# Side-chain edits in a minibinder against a bacterial cation-binding protein

The surface covered by the binder was a broad, mostly helical region of a bacterial cation-binding protein, where aliphatic and aromatic side chains lay among charged ones. The binder was a 67-residue minibinder with three helices. All structures and binding outcomes described here were predicted by computation, and none was measured in a laboratory.

Target sequence: MRTSGVPEAHHGKEEDILFAELDGRGLSIDDRPMMDELVADHVYSRRLVGGVAEANERYRLGDEDARAIVVARLRELRDFYPGHIETEDKVFFPAARAYFTDEEEARLLERFREFDMTMIHRRYAAFVEELEQWH

Starting binder sequence: SYYVFAVSDEDIDVVEKALKNGNDVDFFLFFLVLADVFIPADFDSDSSSSEESISYIKRVARKRLSR

Predicted starting complex, target first:
């Protein structure tokens, strides 16, 4: 339940909003491979998040060895994200901005905020309600 | 502003201690997914509402695991 759709939500918005807009504008021979690499990074991170969820489920079912797997996958995510984010910030997002006017960029950012607030709000509202019922 | 997407050493320590105590780590799974969800604010700068949401999530997750 909790794990089935969540990893796809993060990479869905970048891929469905930003990368889809860039495809419509025709990425250069240099920019296309960078975007493909970022998509592969998203696949890798989705697999790590799924691995955390799977190991946690195994732990809940009595597999104590899965405890170390949960921690190991979280460490891999910690090690992975800074380099991924730096590549996006220093290389890809600056290159992507050249495909958009300032107004187009502002609209993209608003679409991202709307997507984030919708997805985060729904998941958080349910989760926070469960926690508040606890007391 | 990259703090939104970084799983910190502190976060991992909290999870590891919770697992040693036999606690569920569902809050950290949810936290981990949320760190995956946010677009880096690097496209343009101001992410204050996202920062508030992430800070709240981290506080809730830490509070639950500390019990």

In the starting model, binder helix 1 lay against target Val71 and Leu74 and formed salt bridges to target Arg75 and Arg78. Helix 2 reached target Val49, Val52, Tyr124 and Phe127, the following loop met target Phe93 and Arg97, and helix 3 covered target Tyr124, Val128 and Leu131. Each variant was made from, and compared with, the best design at that point, called the parent sequence.

## Helix 2 and the flanking helices

Next to the parent sequence, the V37Q variant was predicted to bind the target better. In binder helix 2, Val37 had rested on target Ile120, whereas Gln37 lay against His10 in a target loop. The longer, polar side chain may have suited the surroundings of that histidine. The edit was carried forward.

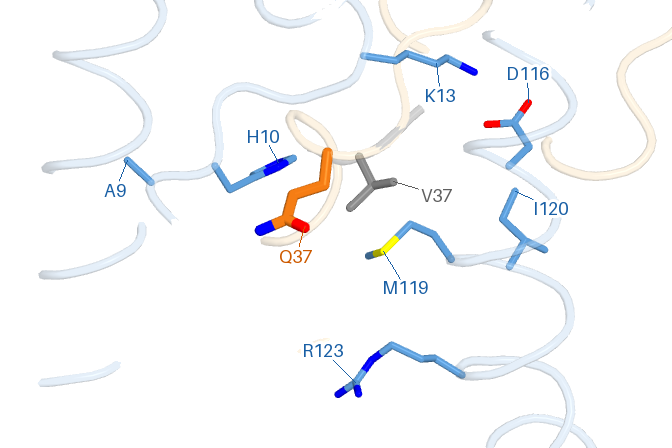
V37Q is shown with the old side chain in gray, the new one in orange, and target residues including His10 and Ile120 in blue. Here and below, any dashes link polar atoms that lie close in one sampled model; only those that persist from model to model count as bonds in the text.

Computationally, the binder carrying L19I/V33L/F43L/R64S bound unfavorably compared with the parent sequence. Binder Ile19 preserved the contacts of leucine, but Leu33 lost target Val52, Leu43 exchanged target Glu105 for Phe93, and Ser64 gave up the arginine's contact with target Trp134. The binder also shifted on the target. Shortening residue 64 may have contributed, but no edit was isolated and none was kept.

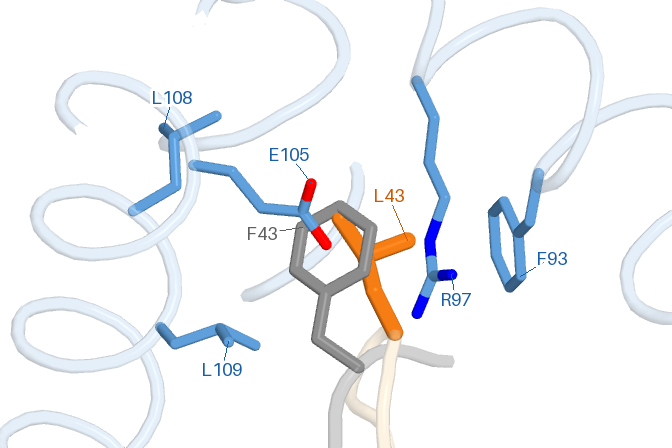
F43L is shown with target Phe93, Arg97, Glu105 and Leu109.

The E16K/L19F/L34T/R64A variant, built from the parent sequence, was predicted to be the far weaker binder. It could not be placed reliably on the target, so its new contacts were unknown. Binder Glu16 had formed a salt bridge with target Arg75, which a lysine might repel. Binder Leu19, Leu34 and Arg64 had met target Tyr59, Tyr124 and Trp134, respectively, so any of the edits could have mattered. All were discarded.

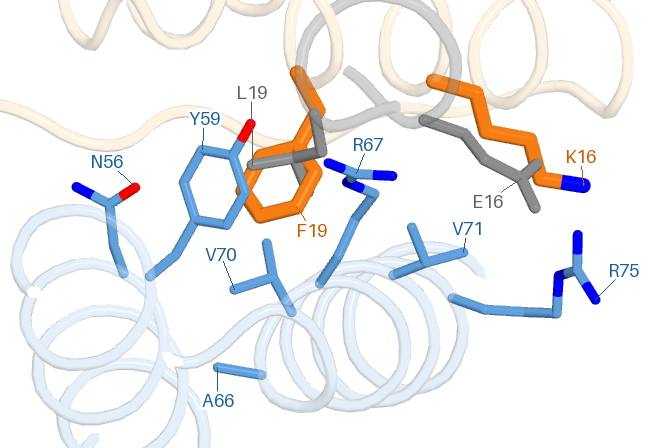
L19F and E16K are shown with target Tyr59, Arg67, Val71 and Arg75.

Swapped into the parent sequence, F30R greatly boosted predicted binding. In helix 2, binder Phe30 had lain against target Tyr124 and Phe127. Arg30 held on to Phe127 and added a salt bridge to target Glu130, while binder Tyr56 gained contact with target Val128 and Leu131. Arginine probably suited this site because its aliphatic stem could cover the ring while its charged tip reached the carboxylate. The edit was retained.

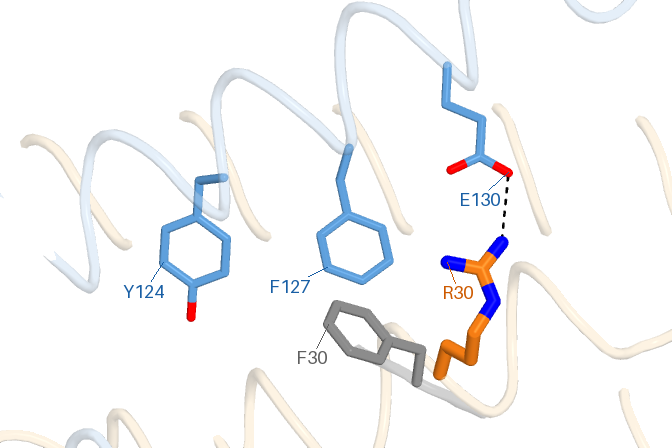
F30R is shown with target Tyr124, Phe127 and Glu130.

The Y3F/A6K/V25L/Y56M variant bound worse than the parent sequence in the prediction. Binder Tyr56, in helix 3, had covered target Val128 and Leu131 and hydrogen-bonded to Glu132, whereas Met56 found no lasting partner. Binder Phe3 and Leu25 only grazed the target, and Lys6 stayed unengaged. Losing Tyr56 was a plausible cause, although this variant did not isolate it. The parent sequence stood.

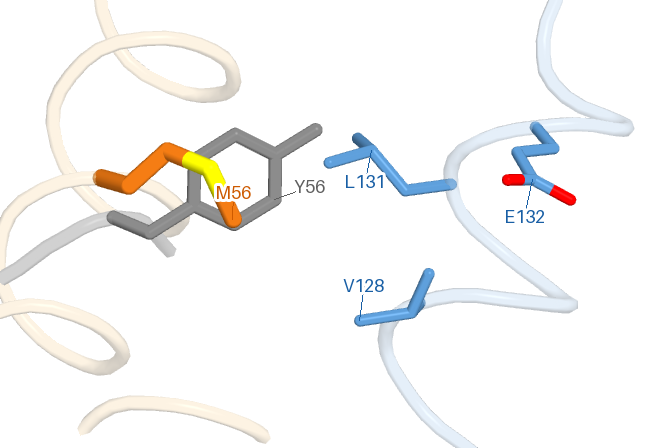
Y56M is shown with target Val128, Leu131 and Glu132.

In the computation, the binder carrying A35S bound comparably to the parent sequence. Binder Ala35 in helix 2 had only brushed target Tyr124, while Ser35 met target Tyr81 and hydrogen-bonded to it. The new bond may merely have repaid the cost of removing water from the hydroxyl group, and binder Val7 also lost target Leu74. The edit was not kept.

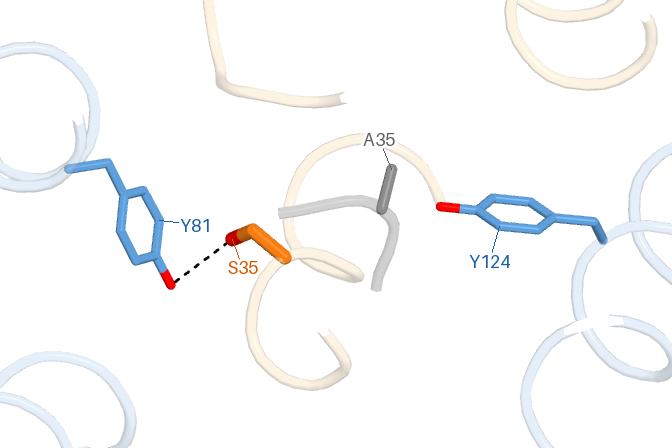
A35S is shown with target Tyr81 and Tyr124.

Built from the parent sequence, F38N/V60L was modelled as the weaker binder. In helix 2, binder Phe38 had nestled among target Ala9, Ile120, Arg123 and Tyr124, but Asn38 scarcely reached target His10. Binder Leu60 contacted target Leu131 as valine had. The binder moved, and its Tyr56 came away from the target. Removing the large ring was the likelier explanation, though the edits were not separated. Both were dropped.

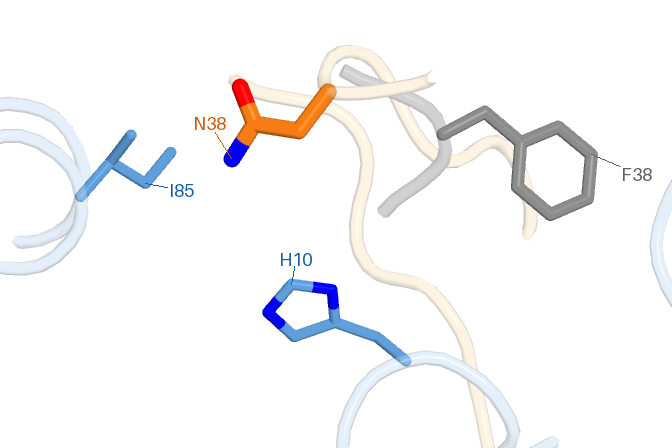
F38N is shown with target His10 and Ile85, with the old binder overlaid on the new pose.

## The connecting loops and neighbouring helices

Introducing N23F into the parent sequence did not appreciably alter predicted binding. Binder Asn23, in the loop after helix 1, had made a backbone hydrogen bond to target Tyr59, whereas Phe23 made only glancing contact with that residue. The bond therefore appeared dispensable, and the ring found little to cover. Asn23 remained.

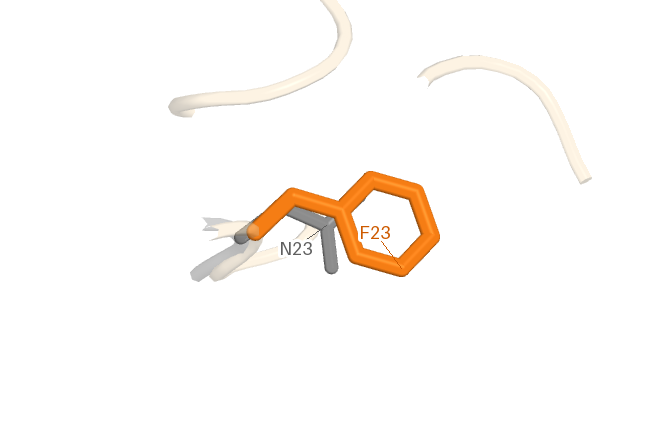
N23F is shown with no target residue near enough to be drawn.

Next to the parent sequence, L29V/D44L/S53L/R64K was predicted to bind better. In the loop after helix 2, binder Asp44 had lacked a stable partner, while Leu44 lay against target Phe93 and Phe112. In helix 3, Leu53 covered target Tyr124 and Val128, where serine had hardly reached the tyrosine. Binder Lys64 kept the hydrogen bond to the backbone of target Trp134 and added Leu131, while the smaller Val29 lost target Val52 and Leu74. Added nonpolar burial plausibly explained the gain, but the credit belonged to the set, which was carried forward whole.

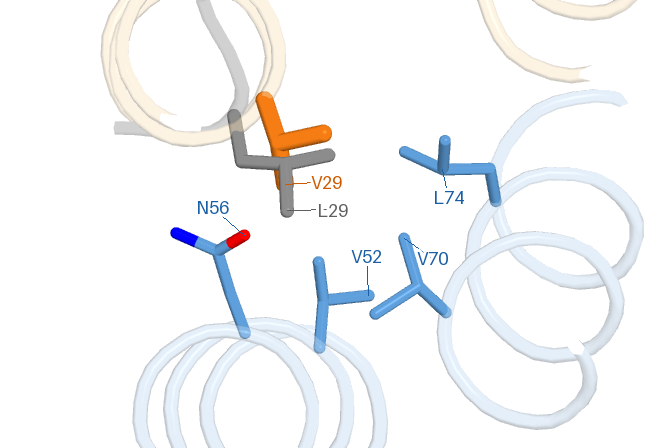
L29V is shown with target Val52, Asn56, Val70 and Leu74.

Computationally, the binder carrying Q37I/S45L compared unfavorably with the parent sequence. Binder Gln37 had contacted target Val49 and shared a backbone-to-backbone hydrogen bond with target His10, which Ile37 only skimmed. In the loop, Leu45 lost the serine's faint contacts with target Lys13 and Asp116. The binder shifted and lost its hydrogen bonds to target Tyr59. A β-branched residue may have fitted position 37 poorly, as the earlier valine suggested, but S45L could have contributed. Neither edit was kept.

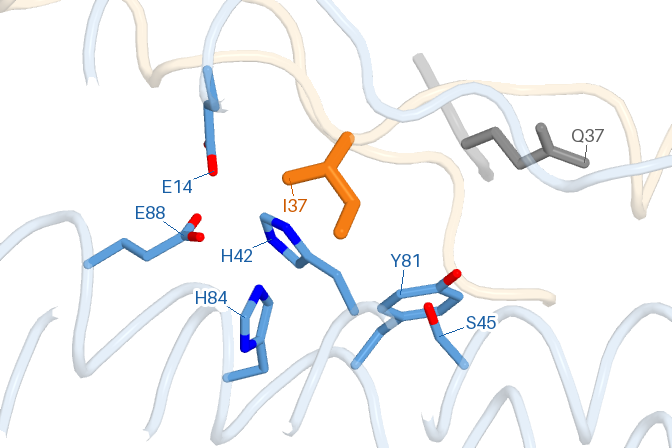
Q37I is shown with target Glu14, His42, Tyr81 and His84, with the old binder overlaid on the new pose.

The D9R/A41F/F43Y/I54W variant was predicted to be a weaker binder than the parent sequence. In helix 1, binder Asp9 had formed a salt bridge with target Arg78, which Arg9 barely approached. Binder Phe41 added target Phe112, Tyr43 hydrogen-bonded to the backbone of target Phe93, and Trp54 stayed on target Tyr124. The charge reversal, together with lost hydrogen bonds to target Tyr59, may have outweighed those additions. The set was discarded.

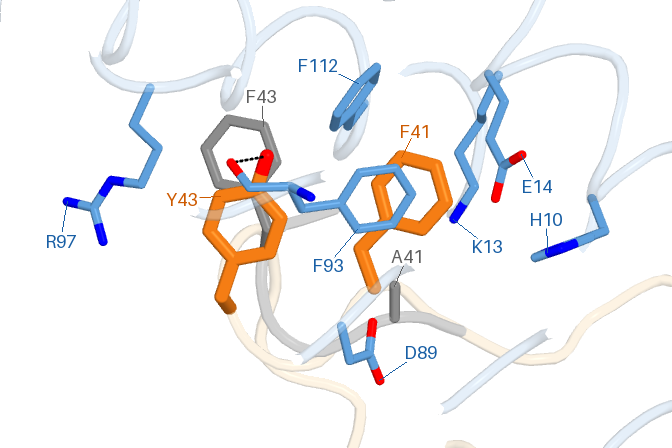
F43Y and A41F are shown with target Asp89, Phe93, Arg97 and Phe112.

Swapped into the parent sequence, S45T left computed binding about the same. Binder Ser45 had lightly touched target Lys13 and Asp116, and Thr45 made no persistent contact. This loop position seemed to contribute little directly, and the serine stayed.

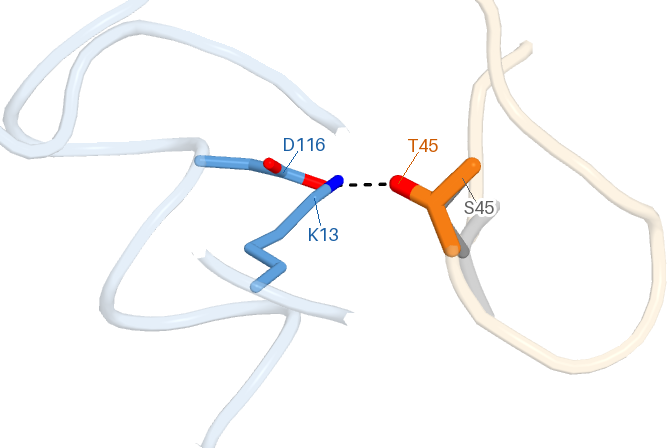
S45T is shown with target Lys13 and Asp116.

Relative to the parent sequence, Y2F/L19E/R30Y/D42E was predicted to bind far worse. No dependable arrangement of the complex emerged, leaving only the old contacts as a guide. Binder Leu19 had rested on target Tyr59 and Arg67, Arg30 had paired with target Glu130, and Tyr2 and Asp42 had been near target Asp89. Putting a charge at position 19 and removing one at position 30 were both possible causes. None of the edits was retained.

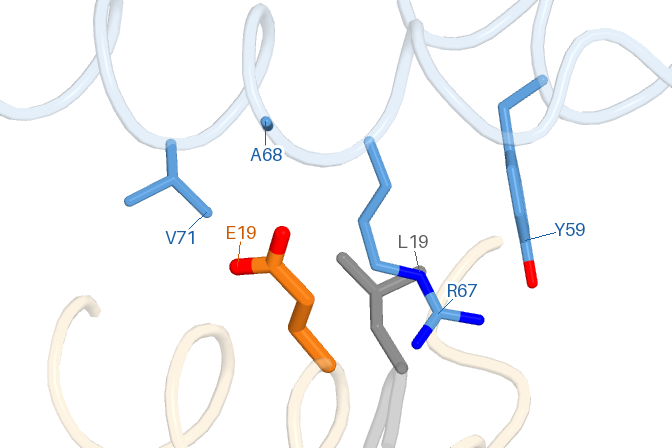
L19E is shown with target Tyr59, Arg67, Ala68 and Val71.

## Target Tyr81 and the C-terminal helix

In the computation, the binder carrying D36V/S50T bound favorably compared with the parent sequence. Binder Asp36 in helix 2 had lain against target Leu77 and Tyr81, and Val36 kept the tyrosine contact without bringing a charge to it. In helix 3, Thr50 settled on target Ile120 and Tyr124, where serine had only grazed Ile120. Binder Tyr3 also gained target Pro82 and Ile85. Either edit may have improved the match to nonpolar surface, and both were carried forward.

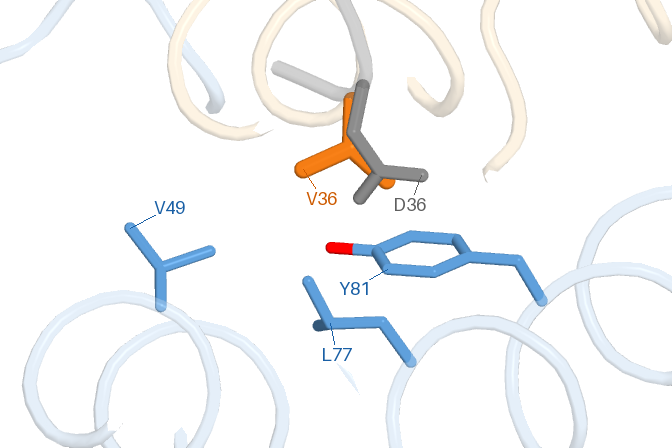
D36V is shown with target Val49, Leu77 and Tyr81.

Built from the parent sequence, F27T/S47D was the weaker binder in the prediction. Binder Phe27, early in helix 2, had spanned target Phe127, Glu130, Leu131 and Trp134, of which Thr27 reached only the tryptophan. Binder loop residue 47 had no settled contact in either form. The loss of aromatic coverage probably mattered, although an effect of the added charge was not excluded. Both edits were dropped.

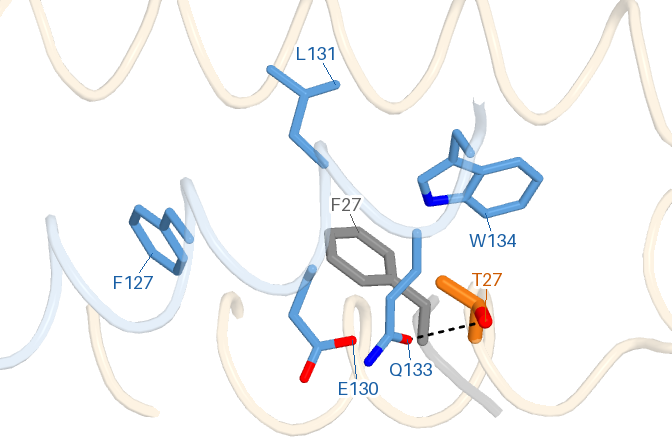
F27T is shown with target Phe127, Glu130, Leu131 and Trp134.

Placed in the parent sequence, Y56R severely impaired predicted binding. By this stage binder Tyr56 only brushed target Leu131, and Arg56 made no sustained contact. Distant contacts with target Leu77 and Asp89 disappeared, and the hydrogen bonding to target Tyr59 rearranged. The local contacts did not explain so large a loss, though the tyrosine may have supported the binder's own fold. It stayed in place.

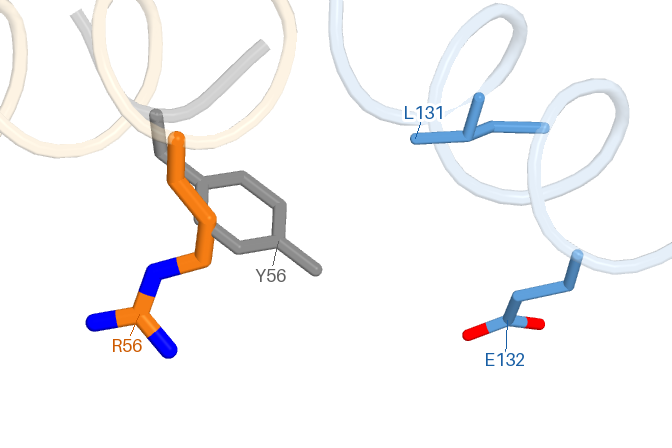
Y56R is shown with target Leu131 and Glu132.

The L34E/S45T variant was predicted to bind about as well as the parent sequence. In helix 2, binder Glu34 kept the leucine's contacts with target Arg123, Tyr124 and Phe127 and added a salt bridge to Arg123. Binder Thr45, like the serine, touched the target only lightly. The cost of partly burying a carboxylate may have offset the new bridge, and the edits were not adopted.

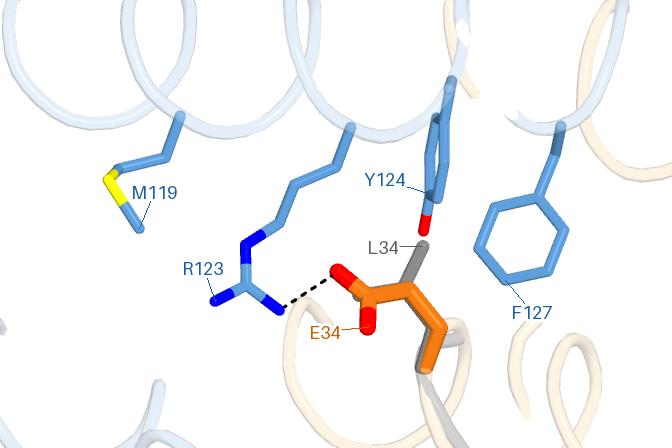
L34E from the paired edit is shown with target Met119, Arg123, Tyr124 and Phe127.

Computationally, the binder carrying L34E alone bound comparably to the parent sequence. Binder Glu34 again paired with target Arg123 and lay against Phe127, but lost the leucine's contact with target Tyr124. This suggested that S45T had not been masking a benefit from the salt bridge. Leu34 was kept.

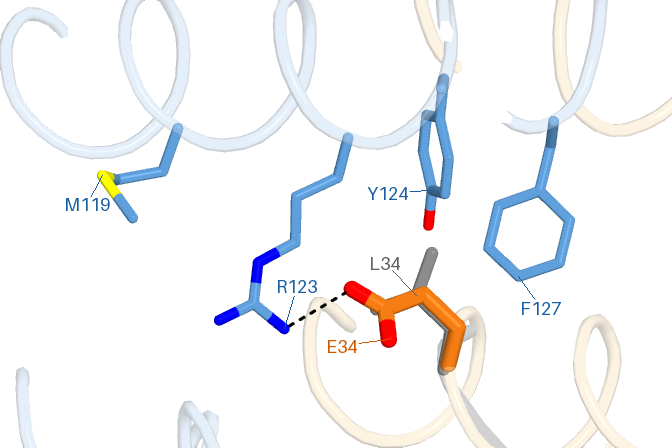
L34E alone is shown with target Met119, Arg123, Tyr124 and Phe127.

## The interface as a whole

The best design carried L29V/F30R/D36V/V37Q/D44L/S50T/S53L/R64K. It was predicted to bind far better than the starting design, and its interface was modelled with confidence.

Final binder sequence: SYYVFAVSDEDIDVVEKALKNGNDVDFFVRFLVLAVQFIPADFLSDSSSTEELISYIKRVARKKLSR

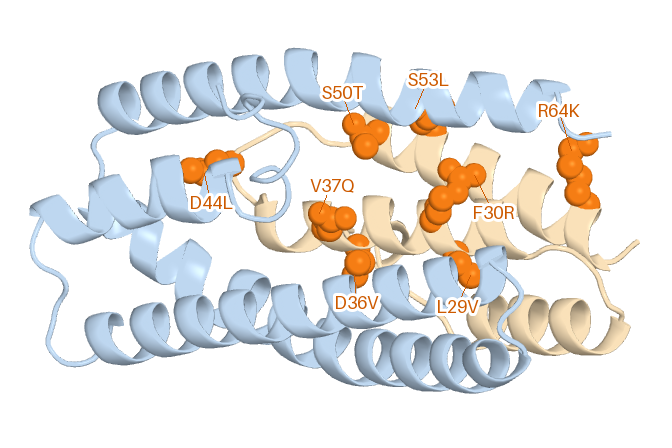
The whole final complex is shown with the target in pale blue, the binder in pale orange, and side chains that differ from the start as orange spheres.

The predictions favored broad nonpolar coverage of the target's C-terminal region, from Ile120 to Trp134. Binder Phe27, Phe31, Leu34 and Phe38 supplied it from helix 2, and Thr50, Leu53, Ile54, Ile57, Val60 and Lys64 from helix 3. Elsewhere, binder Leu19 covered target Tyr59, Val36 met target Tyr81, and Phe43 and Leu44 lay across target Phe93, Leu109 and Phe112. Support for most of these choices came from grouped edits or from contacts alone.

The clearest predicted preferences were for arginine at binder position 30, spanning target Phe127 and Glu130, for glutamine over valine at 37, and for tyrosine over arginine at 56 despite its slight contact. Acidic residues at binder positions 9 and 16 complemented target Arg78 and Arg75.

The predictions disfavored variants that reversed those acidic charges, replaced binder Leu19 or Tyr56, or exchanged the rings at 27 and 38 for small polar side chains. An extra hydrogen bond at 35 or salt bridge at 34 brought no clear gain. Overall, they favored a binder that kept its aromatic residues, filled nonpolar patches with nonpolar side chains, and placed charges where they could meet an opposite charge on the target.